A two-helix minibinder against a Streptomyces anti-sigma factor antagonist

The starting design is a 66-residue minibinder that lays two helices against its target, an anti-sigma factor antagonist from Streptomyces. All structures and outcomes described here are computed predictions, plausible but untested by experiment.

Target sequence: MNDIPREDRPNHLSVQPRVVDGVLVVTVEGEIDHDVKDLLNQALLSDDGAPPPRIVADLSGVTFMDSSGINVFVTTHRRVSGAQGWLRIAGAQESVVRLLQLVGIDEIIPCHRTVEEALNA

Starting binder sequence: SPNEEALRERFHGVMEKRIPQVSARRRRHLGGGELEEIIRNRVRHIREDFDNIYRLMVEEMEDRAQ

Predicted structure:
Amino acid sequence: MNDIPREDRPNHLSVQPRVVDGVLVVTVEGEIDHDVKDLLNQALLSDDGAPPPRIVADLSGVTFMDSSGINVFVTTHRRVSGAQGWLRIAGAQESVVRLLQLVGIDEIIPCHRTVEEALNA
Amino acid sequence: SPNEEALRERFHGVMEKRIPQVSARRRRHLGGGELEEIIRNRVRHIREDFDNIYRLMVEEMEDRAQ
């Protein structure tokens, strides 16, 4: 586990939103914790593409996630479902998959191996 | 509710593993009060997340049961 960014500089999370056929795809890289919660929330809120809101969270670059990430994704799921949209997770690594399964998030937010699969679900 | 206790147990091991750790180097440069405050703040944030996650999951399950 690399702690260097926590010792001398702000925690870094990279979020890159893009729209693919009316779906907002948010590619996330790094570690998701409380320090970057607002950054992640903003990316998931900012550009919905065409209504209803349809979002794929690409977690293939996420190496760690705590309760902050679960909080963000469940909150986002409730918001977009209420607007007749959906949130899907793609590419989650084994440790993140285990966390999602432990909390039961995979029972309400579909999890796919790839962005392509999430887009075509 | 039965889901509340199950959710809390599901989070116990994960939260213990991921409760923030301060490197040994920073611990030697921090006073005891500063380290304690860092730990308390992080635990507080995790508890706030857990409370919100629990509430939203209960609402989701109730909606699906309709």

The binder's first helix rests Arg10, Phe11 and Val14 on a hydrophobic patch formed by target Leu102 and Val103. Its second helix makes a longer contact. There Asp49 and Asn52 meet a polar cluster around target Asn71, while Ile53, Leu56 and Met57 cover a surface that includes target Ile70, Val74 and Ile105. Further along, binder Glu59, Glu60 and Asp63 pair with target Arg78. Each round mutates the current lead, the best design so far, beginning with this one.

Round 1 combines R26K, I46P, D49L and I53L. Binder Arg26 and Ile46 only graze the target, Asp49 bonds with target Lys37, Ser67, Ser68 and Asn71, and Ile53 lies against target Ile70 and Asn71. Predicted binding is greatly reduced, and the variant cannot be placed reliably. Losing the aspartate's polar bonds and putting proline in a helix are both plausible causes, but this round cannot separate the mutations.

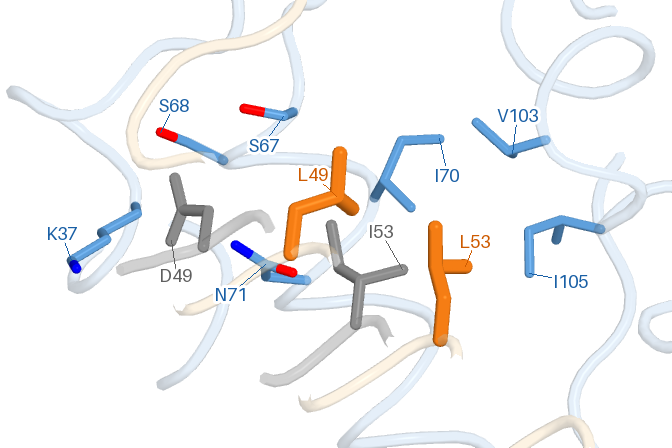
D49L and I53L, with old side chains in gray, new ones in orange, and target residues including Lys37, Ser67, Ile70 and Asn71 in blue. In every panel, a dashed line is a polar contact in that particular model; the text follows the consensus of the predictions, so the two can differ.

Round 2 makes S23V, at a first-helix serine with no lasting target contact. Predicted binding is essentially unchanged. The valine also stays clear of the target, which probably explains the tolerance, although a few contacts rearrange elsewhere. The starting design remains the current lead.

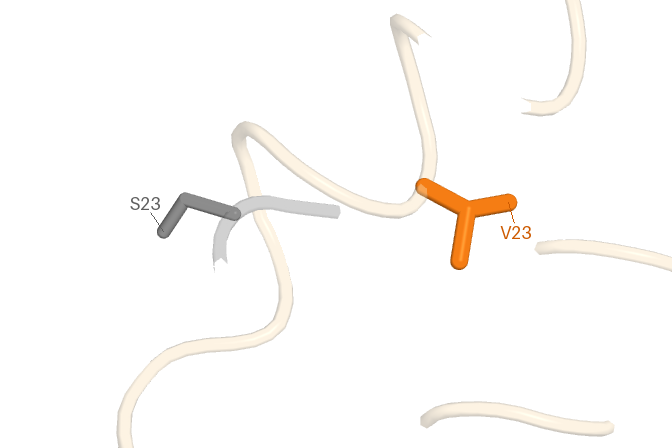
S23V, with the old binder laid onto the new pose and no target residue near enough to draw.

In round 3, R10K replaces an arginine that hydrogen-bonds to the backbone of target Leu102 and leans on that residue and Val103. Predicted affinity holds about level, and the mutation is not kept. Lysine bonds to the backbone of target Gln101 and still touches Leu102, suggesting that another long, positive donor can do similar work.

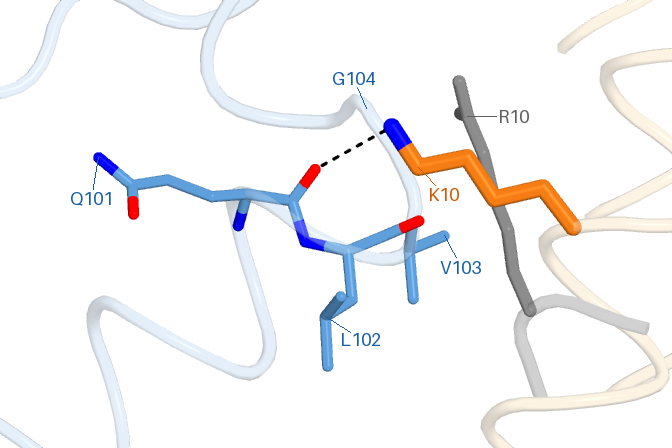
R10K beside target Gln101, Leu102, Val103 and Gly104.

Round 4 tries V14L, enlarging a side chain that sits on target Leu102. There is no appreciable change in predicted binding, so valine stays. The leucine reaches both target Leu102 and Val103, but binder Arg10 stops packing against them, so the gain and loss may cancel.

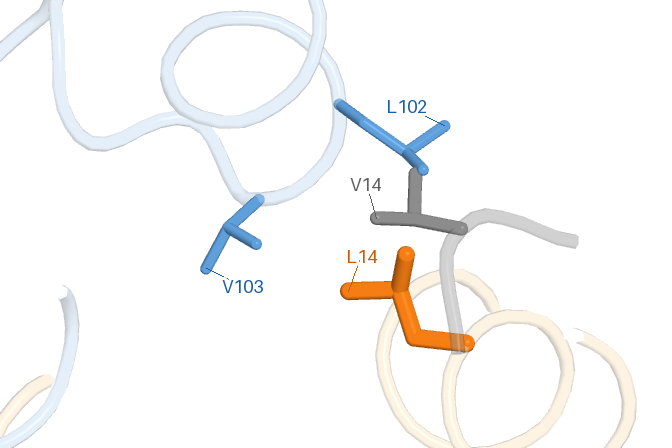
V14L near target Leu102 and Val103, with the old binder laid onto the new pose.

Round 5 introduces D49S. The aspartate forms a salt bridge with target Lys37 and hydrogen bonds with target Ser67, Ser68 and Asn71. Predicted affinity decreases sharply, and no dependable bound arrangement emerges. Serine is polar but short and neutral, so the cluster appears to need a carboxylate that can both accept hydrogen bonds and balance the lysine's charge.

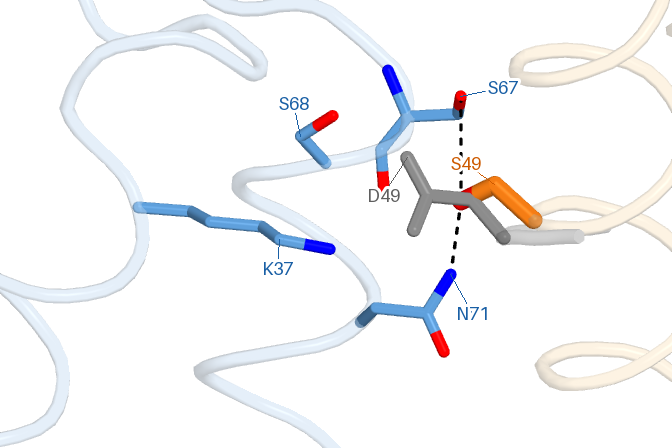
D49S among target Lys37, Ser67, Ser68 and Asn71.

The mutation in round 6 is F11L, at a phenylalanine resting on target Val103. Predicted binding is improved, and the variant becomes the current lead. Leucine touches the same valine, while binder Arg25 gains a salt bridge to target Glu31 and some other contacts lapse. A smaller, aliphatic side chain may let the helix settle better, though the contacts alone do not explain the gain.

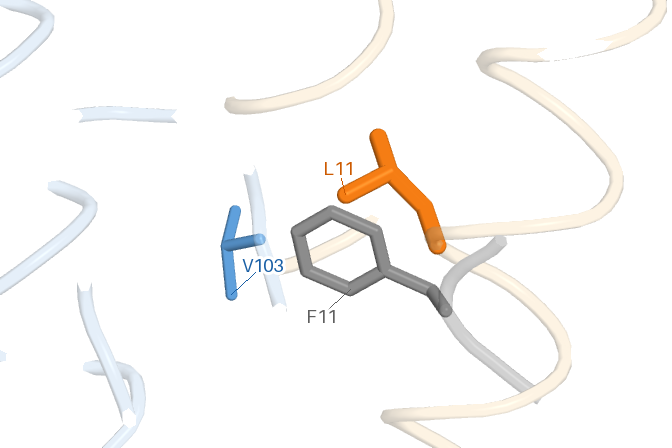
F11L against target Val103, with the old binder laid onto the new pose.

Round 7 tests L56Y, where the leucine nestles among target Val74, Thr75 and Arg78. The result is a large decrease in predicted affinity. With no trustworthy pose to inspect, the likely reading is that a rigid aromatic ring is too bulky for this spot.

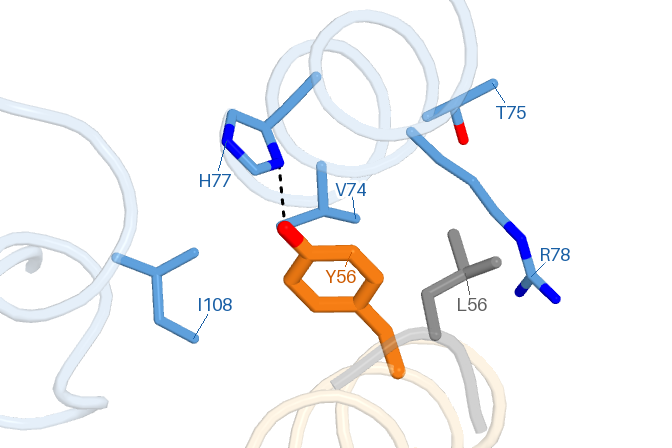
L56Y with target Val74, Thr75, His77, Arg78 and Ile108.

Round 8 makes R18M, at an arginine that only brushes target Leu99 and Leu102. Predicted affinity increases greatly, and the mutation joins F11L in the current lead. Methionine fits against target Asp66, Ser67 and Leu99. Its flexible, uncharged chain can probably lie on this partly hydrophobic surface without the cost of stripping water from a charged group.

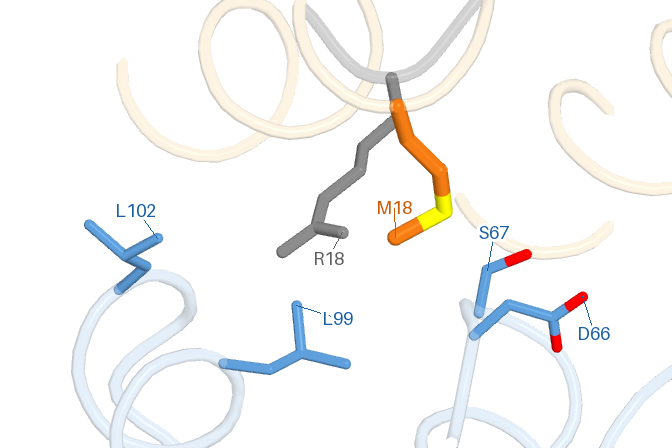
R18M beside target Asp66, Ser67, Leu99 and Leu102.

Round 9 brings together R26H, R42H, H45Y and E59V. In the current lead, Arg26 bonds to the backbone of target Glu7, Arg42 pairs with target Asp33 and Asp35, His45 touches target His34, and Glu59 pairs with target Arg78. Predicted binding is about the same, and none is kept. Tyr45 preserves its contact, while the other replacements give up their bonds. New interactions, including a salt bridge from binder Arg25 to target Asp33, may compensate.

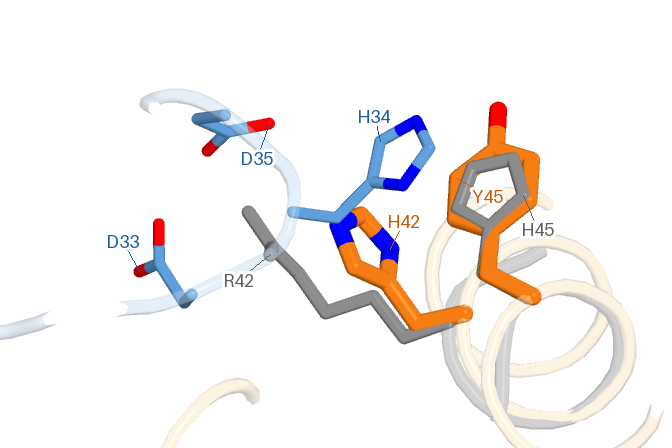
R42H and H45Y facing target Asp33, His34 and Asp35.

In round 10, E59L alone replaces the glutamate paired with target Arg78. This leaves predicted binding effectively unchanged, and the current lead stands. Leucine hardly reaches the arginine. The salt bridge seems dispensable, perhaps because binder Glu60 and Asp63 engage the same charge.

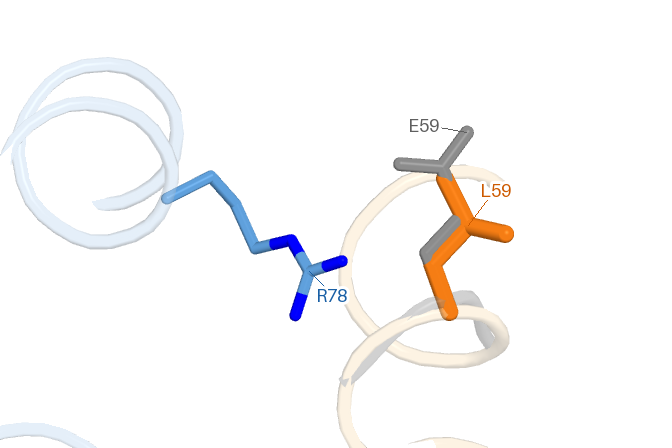
E59L next to target Arg78.

Round 11 applies H45Q, R47I, L56R and D63E. Binder His45 contacts target His34, Arg47 has no regular partner, Leu56 covers target Val74, Thr75 and Arg78, and Asp63 pairs with that arginine. Predicted binding is severely reduced, with no reliable placement on the target. L56R is a reasonable suspect, since it would put positive charge beside target Arg78, but the other mutations may contribute.

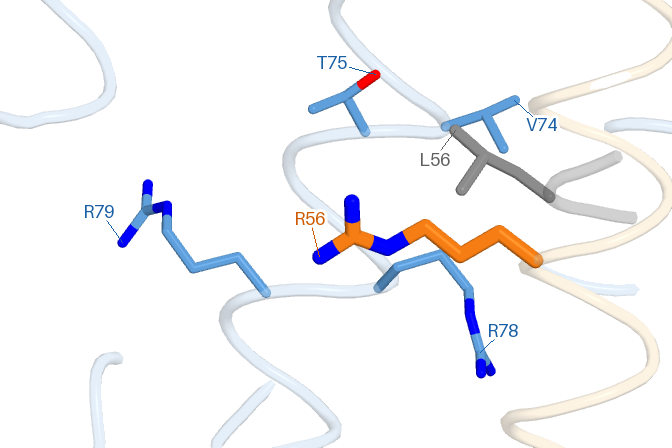
L56R near target Val74, Thr75, Arg78 and Arg79, with the variant laid onto the earlier design's pose.

Round 12 makes the single mutation L56E, again at the leucine seated on target Val74, Thr75 and Arg78. Predicted affinity decreases steeply, and the pose is uncertain. Even a charge complementary to the arginine fails to substitute. Together with the tyrosine and arginine variants, this suggests a site suited to a nonpolar side chain of moderate size.

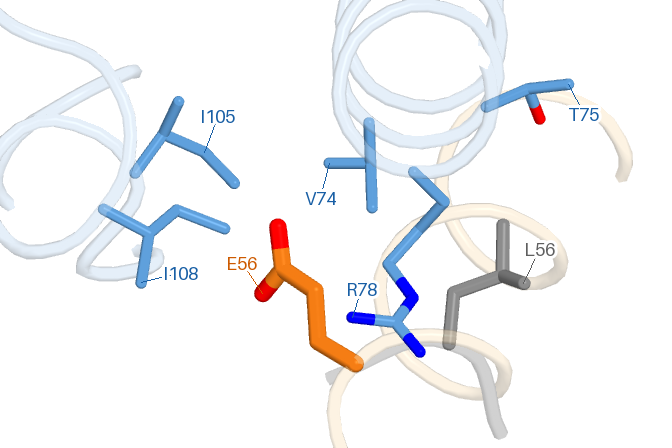
L56E near target Val74, Thr75 and Arg78, with the variant laid onto the earlier design's pose.

Round 13 combines R10Y, M18F, R25L and I38R. Binder Arg10 now bonds to the backbone of target Gln101 and Leu102 and pairs with target Glu107. Met18 lies on target Asp66, Ser67 and Leu99, Arg25 engages target Glu31 and Phe64, and Ile38 skims target Asp8. Predicted binding is reduced. Tyr10 retains only the bond to target Leu102, Phe18 touches only target Leu99, Leu25 disengages, and Arg38 grazes target Ile4. Lost salt bridges and thinner packing could each be responsible.

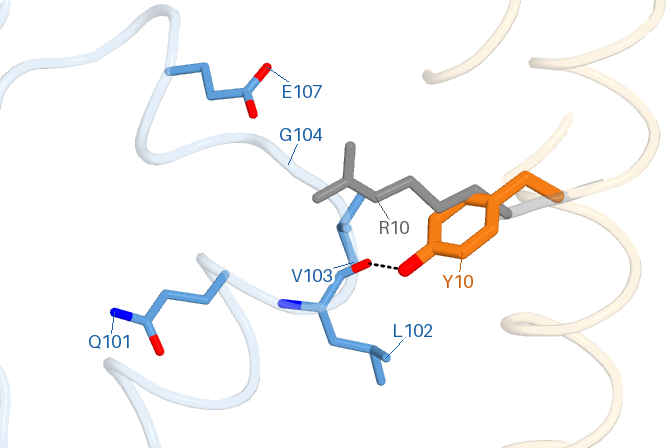
R10Y with target Gln101, Leu102, Val103, Gly104 and Glu107.

Round 14 tries N52E, at an asparagine that touches and hydrogen-bonds to target Asn71. Predicted affinity scarcely moves, and asparagine is retained. Glutamate keeps the packing without the hydrogen bond, so that bond may matter little, or be offset by new contacts from binder His29 and Leu30 to target Glu7.

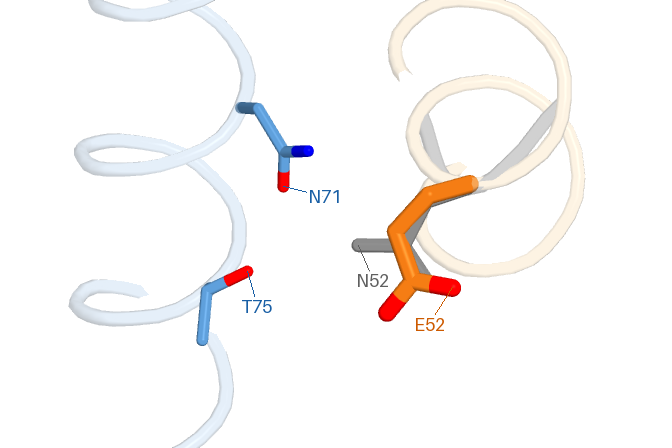
N52E beside target Asn71 and Thr75.

Round 15 consists of R10T, R28Y, R42H and R64I. Binder Arg10 holds the target's stretch from Gln101 to Glu107, Arg28 pairs with target Glu7, Arg42 with target Asp33 and Asp35, and Arg64 bonds to the backbone of target Ile108. Predicted affinity decreases. The pose shifts, and the replacements make glancing contact at most. The accumulated loss of polar interactions is a likely cause, though no single mutation can be blamed.

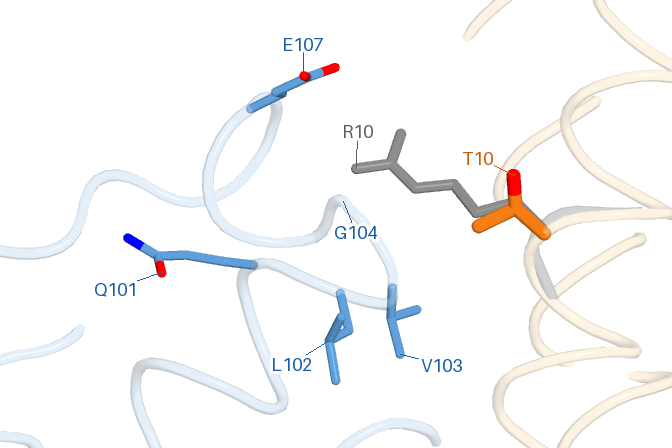
R10T with target Gln101, Leu102, Val103, Gly104 and Glu107.

In round 16, R28N replaces the arginine paired with target Glu7. Predicted binding is much as before, and the current lead stays. Asparagine finds no stable partner, which implies that this salt bridge contributes little and that the previous round's decline probably involves more than its loss.

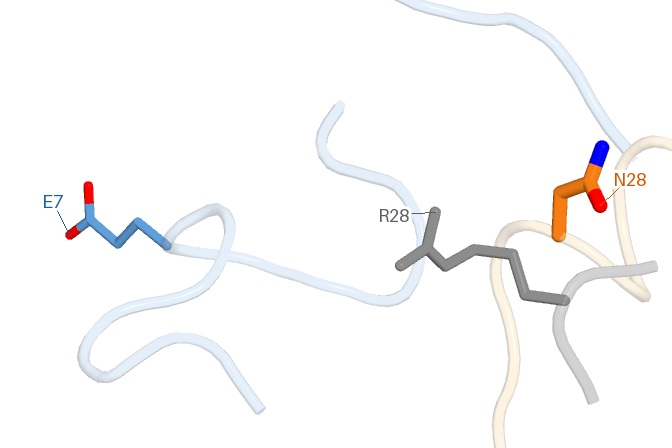
R28N and target Glu7.

Round 17 introduces Q21I, R26L, E34N and E59L. Binder Gln21 and Glu34 lack consistent target contacts, Arg26 bonds to the backbone of target Glu7, and Glu59 pairs with target Arg78. Predicted affinity increases, and all four enter the current lead. Ile21 and Leu59 lightly touch target Phe64 and Arg78 respectively, while Leu26 and Asn34 stay off the interface. Binder Arg25 adds a salt bridge and packing with target Asp33, and Arg42 settles against target His34. The benefit may be indirect, but its source is unclear: E59L alone is neutral, and the same Arg25 contacts appear in round 9 without a net gain.

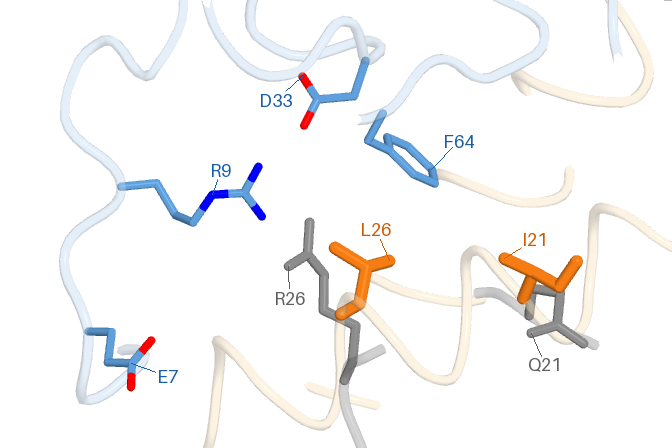
R26L and Q21I with target Glu7, Arg9, Asp33 and Phe64.

Round 18 makes L30E in the binder's connecting loop, where leucine rests against target Arg9. Predicted binding is more or less unchanged, and leucine stays. The glutamate lies near the like charge of target Asp35, a repulsion that water or loop flexibility may soften.

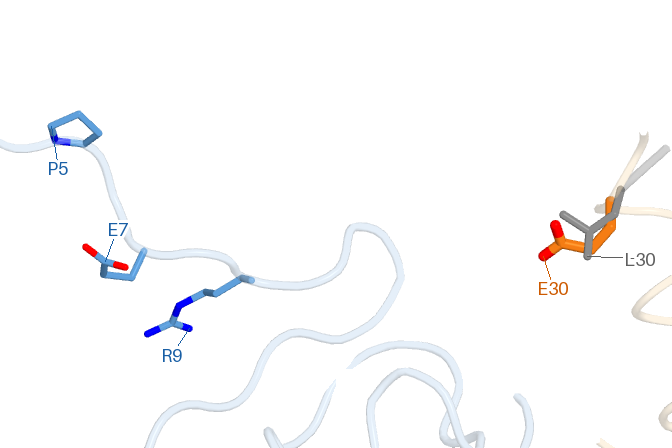
L30E near target Pro5, Glu7 and Arg9.

The best design overall is the round 17 variant, carrying F11L, R18M, Q21I, R26L, E34N and E59L. Its predicted binding is greatly improved over the start, and its interface is modelled with confidence.

Final binder sequence: SPNEEALRERLHGVMEKMIPIVSARLRRHLGGGNLEEIIRNRVRHIREDFDNIYRLMVLEMEDRAQ

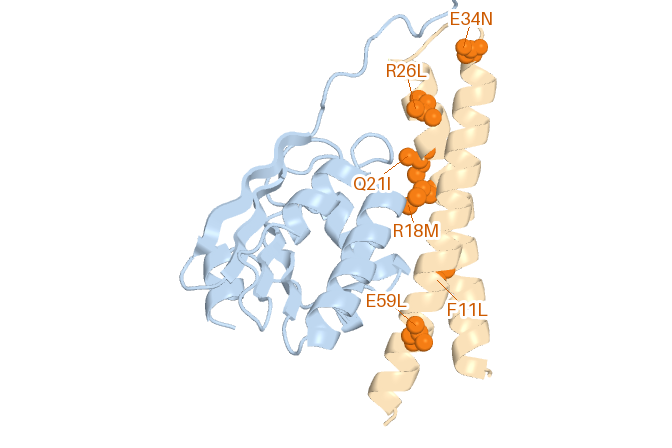
The whole final complex, with the target in pale blue, the binder in pale orange, and side chains that differ from the start as orange spheres.

Against this target, the predictions favor a second helix anchored by a carboxylate and an aliphatic side chain. Binder Asp49 serves the polar cluster of target Lys37, Ser67, Ser68 and Asn71, and Leu56 fits against target Val74, Thr75 and Arg78. Binder Ile53 and Met57 extend the nonpolar contact, while Glu60 and Asp63 meet target Arg78, though none of these is tested alone.

On the first helix, the predictions favor leucine over phenylalanine at position 11, against target Val103, and especially methionine over arginine at position 18, against target Leu99. A long, positive donor at binder position 10 suits the target backbone near Leu102, and Arg25 complements target Glu31 and Asp33. Binder positions 23, 28, 30, 52 and 59 tolerate the substitutions tried. The predictions argue against removing the carboxylate at 49 or placing an aromatic or charged residue at 56 and, less certainly, against proline within the second helix or stripping several interface arginines at once.